Student: A tryptophan stands out among the many charged side chains at this site on a DUF6883 domain-containing protein from Caulobacter.

The target sequence is: MKLPGGESVQIDPRKLVDYALSPTHPVGKHKARLFASRLGLTQADAPALEAALRIAAASQDATLIKSDAWGQRWQIDFMFQFGALSAMITSGWIVPADGSAVRLTSVFIARDPG

The starting minibinder, 79 residues long, is: SEFEEFLEDLKESEYREVGEFLSEVMEQFKRGESSAEELRESFRNFVESSRYREQVEWFVDELEEMLDDFFDEIERERQ

The two are predicted to dock like this:
Amino acid sequence: MKLPGGESVQIDPRKLVDYALSPTHPVGKHKARLFASRLGLTQADAPALEAALRIAAASQDATLIKSDAWGQRWQIDFMFQFGALSAMITSGWIVPADGSAVRLTSVFIARDPG
Amino acid sequence: SEFEEFLEDLKESEYREVGEFLSEVMEQFKRGESSAEELRESFRNFVESSRYREQVEWFVDELEEMLDDFFDEIERERQ
């Protein structure tokens, strides 16, 4: 099953640079440390992560997590390779009930399944 | 919990007002004073009306997801 509208998603670059990849954001720093340690990926590399997220949204299988009056919450897990390193990425997406464009809600290094 | 730890980080940062509001939402839910849907709407209205709205730190979307996960966890414990 594919993310509805996944071929034309919105990704705010600030969500990557100023949050998920930010070593100084009070909450995002915990995500940023894992991106750096698992992939060597930092704020300067945000465009590479954004490109991978757009490709994943358009092509990967997605899981519907929840549907309510505000819209649909979807999750896409995908393997991301950056240089010689790779890690599983979890990304969250919202399909708004008001018909506005699908947008990225969250992105982080997936927990190891063991 | 991980969410409670994140709230403490928020309260010690420039996002203190958001952290305080979320803490109150959590307490109201634990006390059974409001439904998850009412509290999620309340949080969304707070963020849209707060001085942080224009900063658009997209961590707000993720905080909504974490709040939903927290609500689901508490509902499971209640049976």
């Amino acid at each position: 099953m594919k993310l509805p509208g996944g071929e034309s998603v919105q990704i705010d670059p600030r969500k990557l640079v100023d949050y998920a990849l930010s070593p100084t954001h009070p909450v995002g720093k915990h995500k940023a440390r894992l991106f750096a340690s698992r992939l060597g990926l930092t704020q300067a590399d945000a465009p590479a992560l954004e490109a991978a997220l757009r490709i994943a949204a358009a092509s990967q299988d997605a899981t519907l997590i929840k549907s309510d009056a505000w819209g649909q919450r979807w999750q896409i897990d995908f393997m991301f390779q950056f240089g010689a390193l790779s890690a599983m990425i979890t990304s969250g997406w919202i399909v708004p009930a008001d018909g506005s464009a699908v947008r990225l809600t969250s992105v982080f290094i997936a927990r190891d399944p063991g | 919990s991980e969410f409670e730890e994140f709230l403490e980080d928020l309260k010690e940062s420039e996002y203190r007002e958001v952290g305080e509001f979320l803490s109150e939402v959590m307490e109201q839910f634990k006390r059974g004073e409001s439904s998850a849907e009412e509290l999620r709407e309340s949080f969304r209205n707070f963020v849209e009306s707060s001085r942080y709205r224009e900063q658009v730190e997209w961590f707000v979307d993720e905080l909504e997801e974490m709040l939903d996960d927290f609500f689901d966890e508490i509902e499971r414990e209640r049976q």

How do they meet?

Tutor: All structures and outcomes here are computed rather than measured, so real binding may differ. Binder helix 3 covers that tryptophan, target Trp70. Helix 1 lies against target Val27 and His30, while acidic helix 4 and the loop before it face target Tyr19 and several lysines and arginines.

Student: What about arginine 40 to glutamate with arginine 44 to leucine, in helix 3?

Tutor: The pair is predicted to be damaging, so the start remains the working design. Binder Arg40 originally forms a salt bridge with target Asp68, and Arg44 rests on target Trp70. Glutamate might repel Asp68, but the new complex cannot be modelled reliably, and neither substitution is isolated.

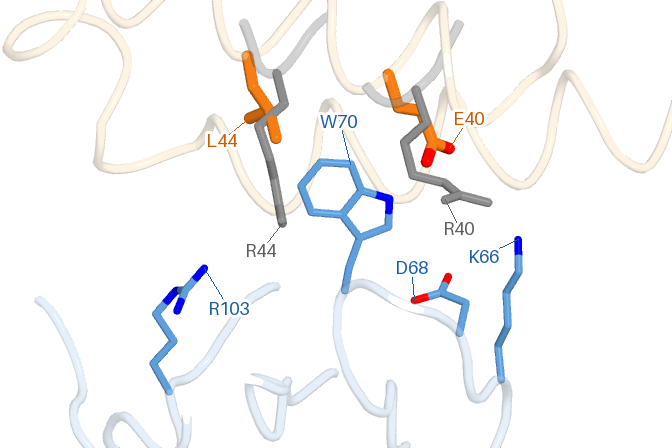
Arginine 40 to glutamate and arginine 44 to leucine, old side chains gray and new orange, with target Lys66, Asp68, Trp70 and Arg103 in blue. Here and below, any dashes link polar atoms that lie close in one sampled model; the text goes by what most predictions agree on, which may be fewer bonds.

Student: Glutamate 41 to arginine in helix 3, with glutamate 57 to phenylalanine in the loop?

Tutor: Predicted binding is improved, and both are kept. Neither glutamate has a stable target partner, nor does Arg41 here, while Phe57 only grazes target Asp12 and Arg14. These contacts leave the gain largely unexplained.

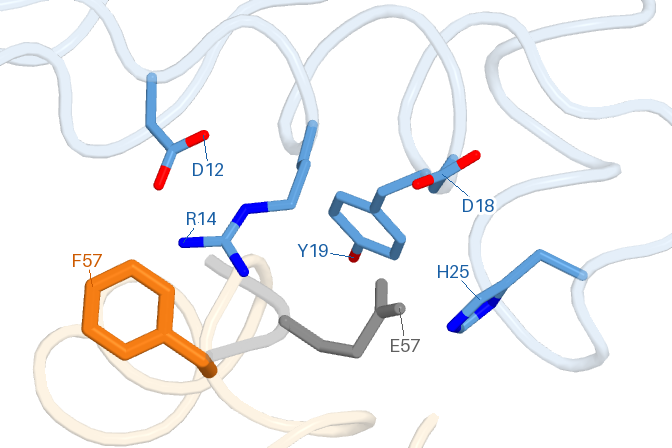
Glutamate 57 to phenylalanine, with target Asp12 and Arg14.

Student: Next door, tryptophan 58 to tyrosine?

Tutor: This is predicted to strengthen binding and joins the working design. Both rings lie against target Arg14, Lys15 and Asp18, though tyrosine gives up contact with target Tyr19 here. The smaller ring may fit this polar helix surface more comfortably.

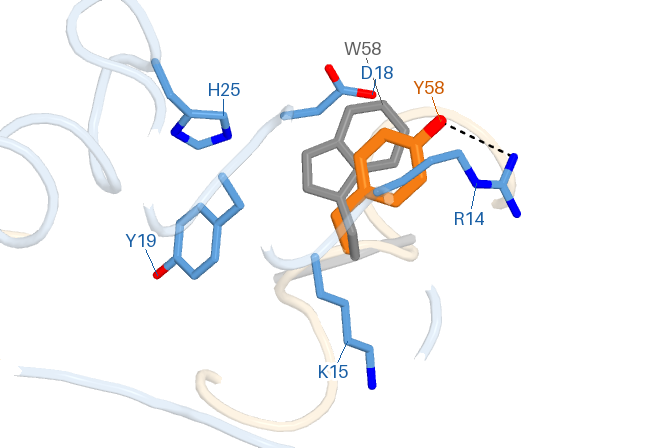
Tryptophan 58 to tyrosine, with target Arg14, Lys15, Asp18 and Tyr19.

Student: Aspartate 9 to alanine, in helix 1?

Tutor: It is predicted to be tolerated, but is not kept. A hydrogen bond to target His30 gives way to faint contact with Pro26 and Val27, suggesting that the bond contributes little.

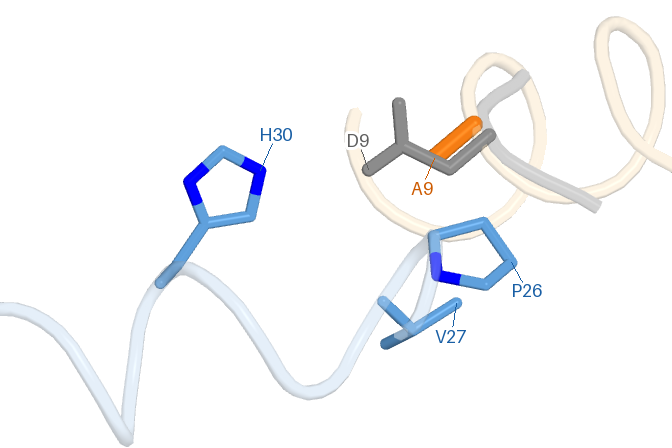
Aspartate 9 to alanine, with target Pro26, Val27 and His30.

Student: How does arginine 40 to lysine fare?

Tutor: Predicted binding is essentially unchanged, and arginine stays. Either side chain pairs with target Asp68 and leans on Trp70, so a long, positive residue seems sufficient.

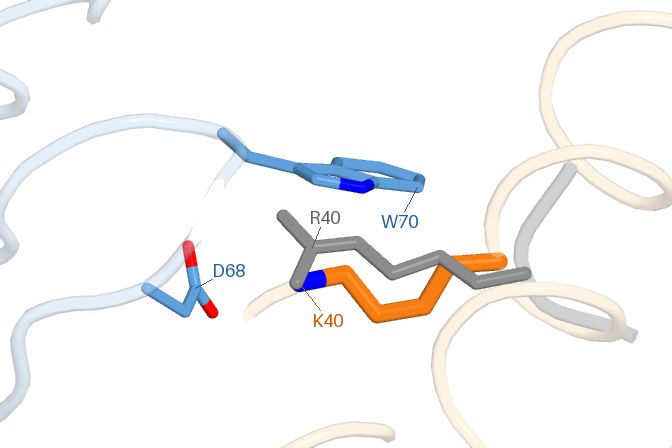
Arginine 40 to lysine, with target Asp68 and Trp70.

Student: And arginine 40 to lysine together with glutamate 62 to methionine, in helix 4?

Tutor: This design is expected to be a much weaker binder and is dropped. Its placement on the target is uncertain. Since lysine alone is tolerated, suspicion falls on methionine, which cannot reproduce Glu62's salt bridge to target Lys31 and is ill suited to its hydrogen bond with target Tyr19.

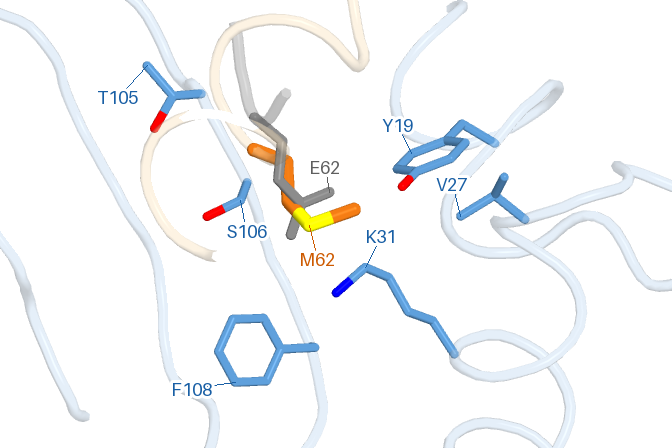
Glutamate 62 to methionine, with target Tyr19, Lys31 and Ser106.

Student: Glutamate 2 to glutamine in helix 1, with phenylalanine 57 to tyrosine?

Tutor: Together they are predicted to be tolerated, and neither is adopted. Position 2 loses its salt bridge to target Arg111, and ring 57 leaves target Asp12 to brush Arg14. New contacts, including binder Glu37 with target Trp70, may compensate.

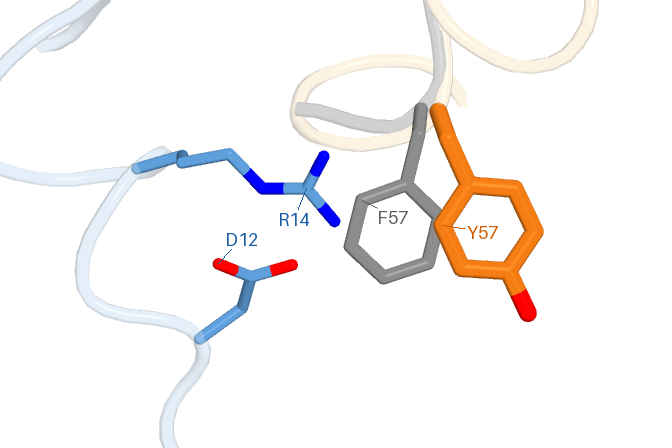
Phenylalanine 57 to tyrosine, with target Asp12 and Arg14.

Student: Phenylalanine 59 to methionine, in the loop?

Tutor: Predicted binding is about the same, so phenylalanine remains. Both nestle against target Tyr19 and His25, suggesting that hydrophobic bulk matters more here than aromaticity.

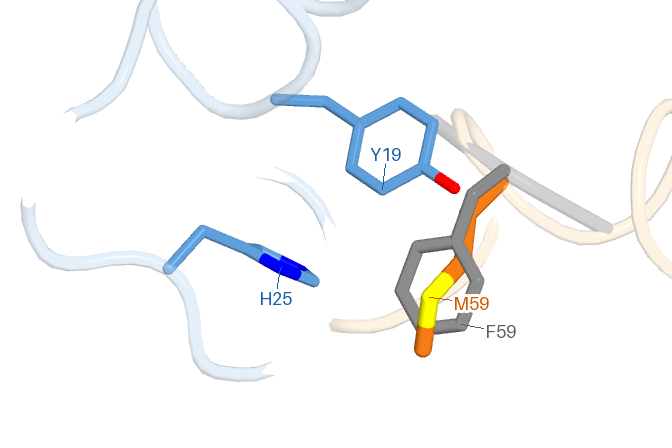
Phenylalanine 59 to methionine, with target Tyr19 and His25.

Student: What does glutamate 62 to aspartate do?

Tutor: It is predicted to be highly advantageous and enters the working design. Aspartate preserves the interactions with target Tyr19, Lys31 and Ser106, adding packing against Tyr19 and a hydrogen bond between its backbone and that of target Thr105. The shorter acid probably lets helix 4 approach the target strand without sacrificing charge pairing.

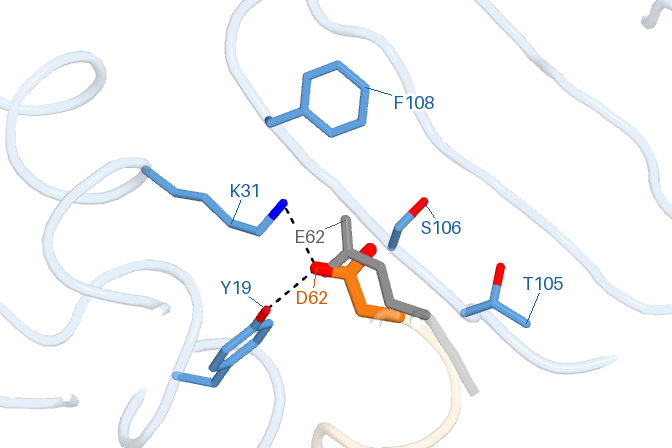
Glutamate 62 to aspartate, with target Tyr19, Lys31, Thr105 and Ser106.

Student: One turn along, glutamate 65 to aspartate?

Tutor: This is predicted to weaken binding, so glutamate stays. Glu65 hydrogen-bonds to target Thr105 and Ser106. Aspartate loses the Ser106 bond and gains a salt bridge to target Arg73, while binder Asp68 loses its own bridge to that arginine. Reach appears to matter here.

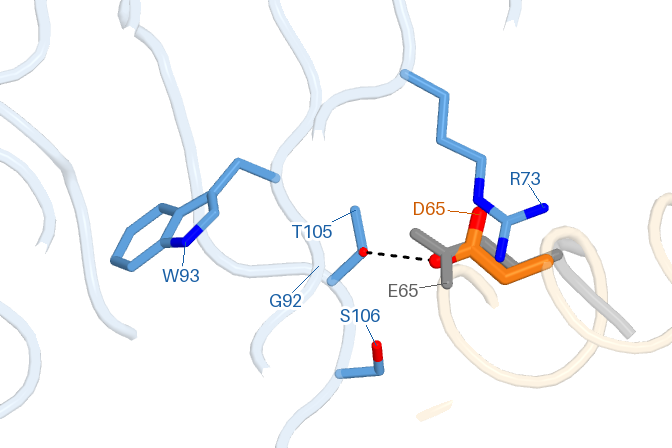
Glutamate 65 to aspartate, with target Arg73, Thr105 and Ser106.

Student: Arginine 44 to histidine, with aspartate 68 to asparagine in binder helix 4?

Tutor: Predicted binding is greatly reduced, and both are discarded. His44 still meets target Trp70, but binder Arg40 and Arg41 no longer do. Neutral Asn68 forfeits salt bridges to target Lys66 and Arg73. Either substitution, or both, could be responsible.

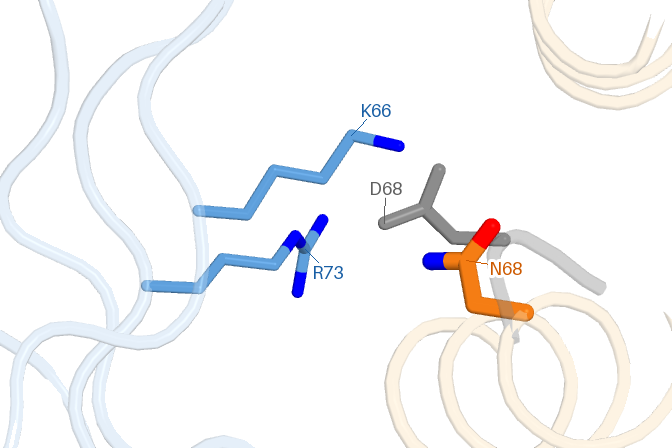
Binder aspartate 68 to asparagine, with target Lys66 and Arg73.

Student: Tyrosine 58 to tryptophan, with aspartate 68 to serine?

Tutor: The combination is predicted to be severely damaging and is set aside. Ring 58 keeps target Arg14 but loses Lys15, Asp18 and Tyr19. Serine replaces the salt bridges with a hydrogen bond to target Lys66, and binder Asp62 loses its backbone bond. Removing the charge plausibly hurts, although the larger ring may share the blame.

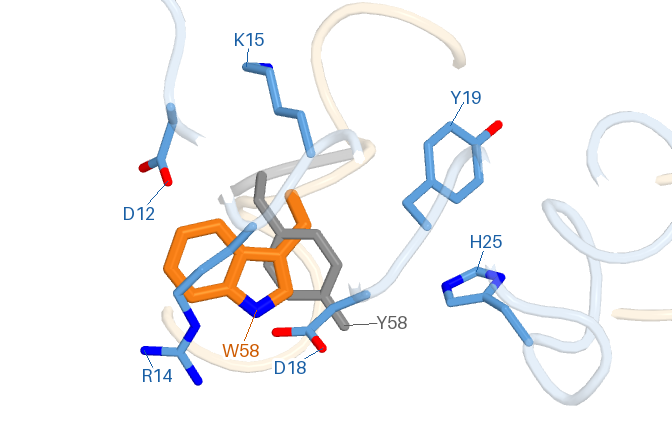
Tyrosine 58 to tryptophan, with target Arg14, Lys15, Asp18 and Tyr19.

Student: In the loops, tyrosine 15 to arginine and glutamate 54 to asparagine?

Tutor: A far weaker binder is expected, so neither is kept. Beforehand, Tyr15 sits against target Pro26 and Glu54 only skims target Arg14; afterwards, no dependable bound arrangement emerges. Aromatic rings suit proline, making Tyr15 the likelier loss, though the pair cannot establish that.

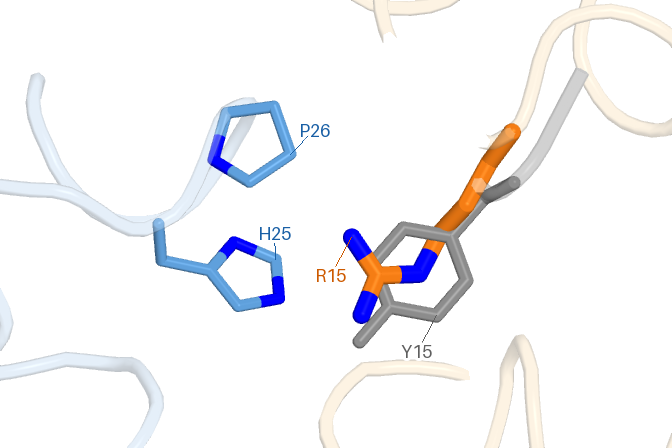
Tyrosine 15 to arginine, with target His25 and Pro26.

Student: What about aspartate 9 to alanine on the current working design?

Tutor: Again predicted binding is practically unchanged, and aspartate stays. Alanine maintains contact with target Pro26, and the hydrogen bond to target His30 still looks dispensable.

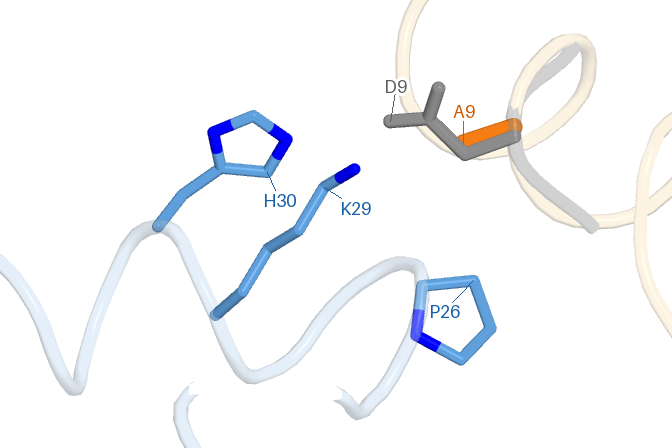
Aspartate 9 to alanine, with target Pro26, Lys29 and His30.

Student: Phenylalanine 6 to alanine, in the same helix?

Tutor: This substitution is predicted to be advantageous and is carried forward. Phenylalanine touches target Val27 and His30, alanine only Val27, but binder Glu2 gains a salt bridge to target Lys31. Removing the ring may let helix 1 settle more favorably.

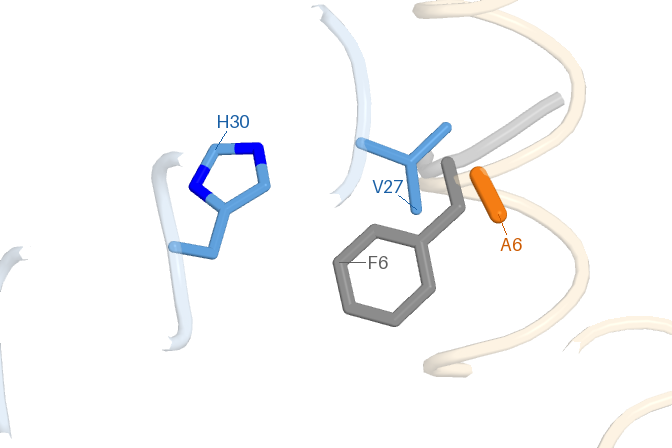
Phenylalanine 6 to alanine, with target Val27 and His30.

Student: Arginine 44 to histidine with glutamate 65 to aspartate?

Tutor: Predicted binding is reduced, and the working design stands. Position 44 leaves target Trp70, position 65 loses target Ser106, and binder Asp62 loses its backbone bond. Asp65 is already unfavorable alone, so histidine's share is unclear.

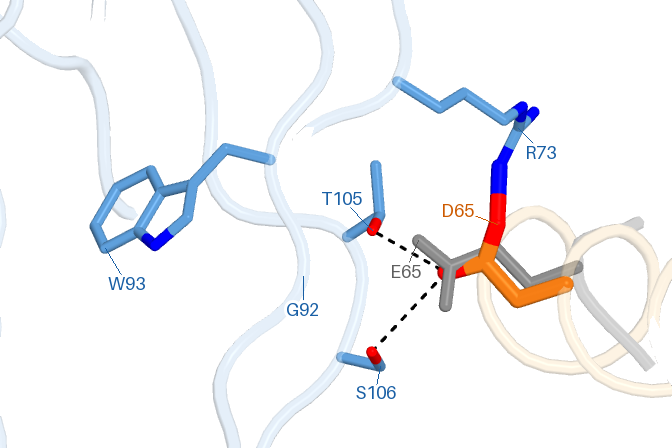
Glutamate 65 to aspartate, with target Arg73, Trp93, Thr105 and Ser106.

Student: Which design comes out best overall?

Tutor: The one combining phenylalanine 6 to alanine, glutamate 41 to arginine, glutamate 57 to phenylalanine, tryptophan 58 to tyrosine and glutamate 62 to aspartate. It is expected to be a much stronger binder than the start, with a confidently modelled interface.

Its sequence is: SEFEEALEDLKESEYREVGEFLSEVMEQFKRGESSAEELRRSFRNFVESSRYREQVFYFVDDLEEMLDDFFDEIERERQ

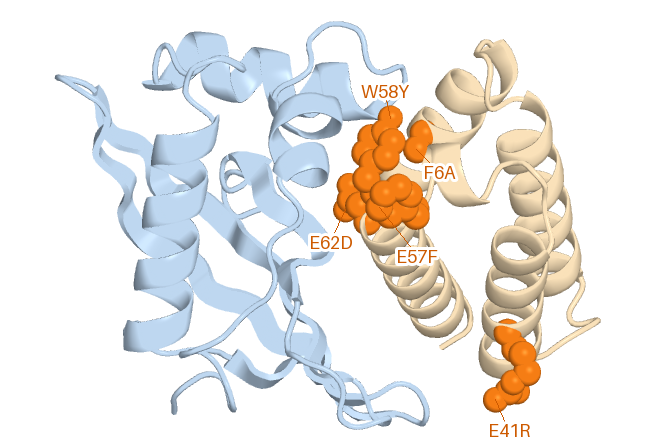
The final complex, target pale blue and binder pale orange, with side chains that differ from the start as orange spheres.

Student: So what does this target want from a binder?

Tutor: The predictions favor an acidic helix 4 with well-matched side-chain lengths: a short aspartate at 62 for target Tyr19 and Lys31, and a longer glutamate at 65 for target Thr105 and Ser106. Binder aspartates 61, 68, 69 and 72 pair with the surrounding positive charges.

In the loops, they favor tyrosine over tryptophan at 58, a hydrophobic residue at 59, and probably a ring at 15 against target Pro26. Long, positive side chains at 40 and 44 appear to suit the patch around target Asp68 and Trp70. Position 6 does better small, while 9 accepts either aspartate or alanine.

They argue against shortening 65 or making 62 hydrophobic. Less certainly, because the evidence comes from paired substitutions, they discourage neutralizing binder Asp68, reversing the charge at 40, or replacing Tyr15 with arginine.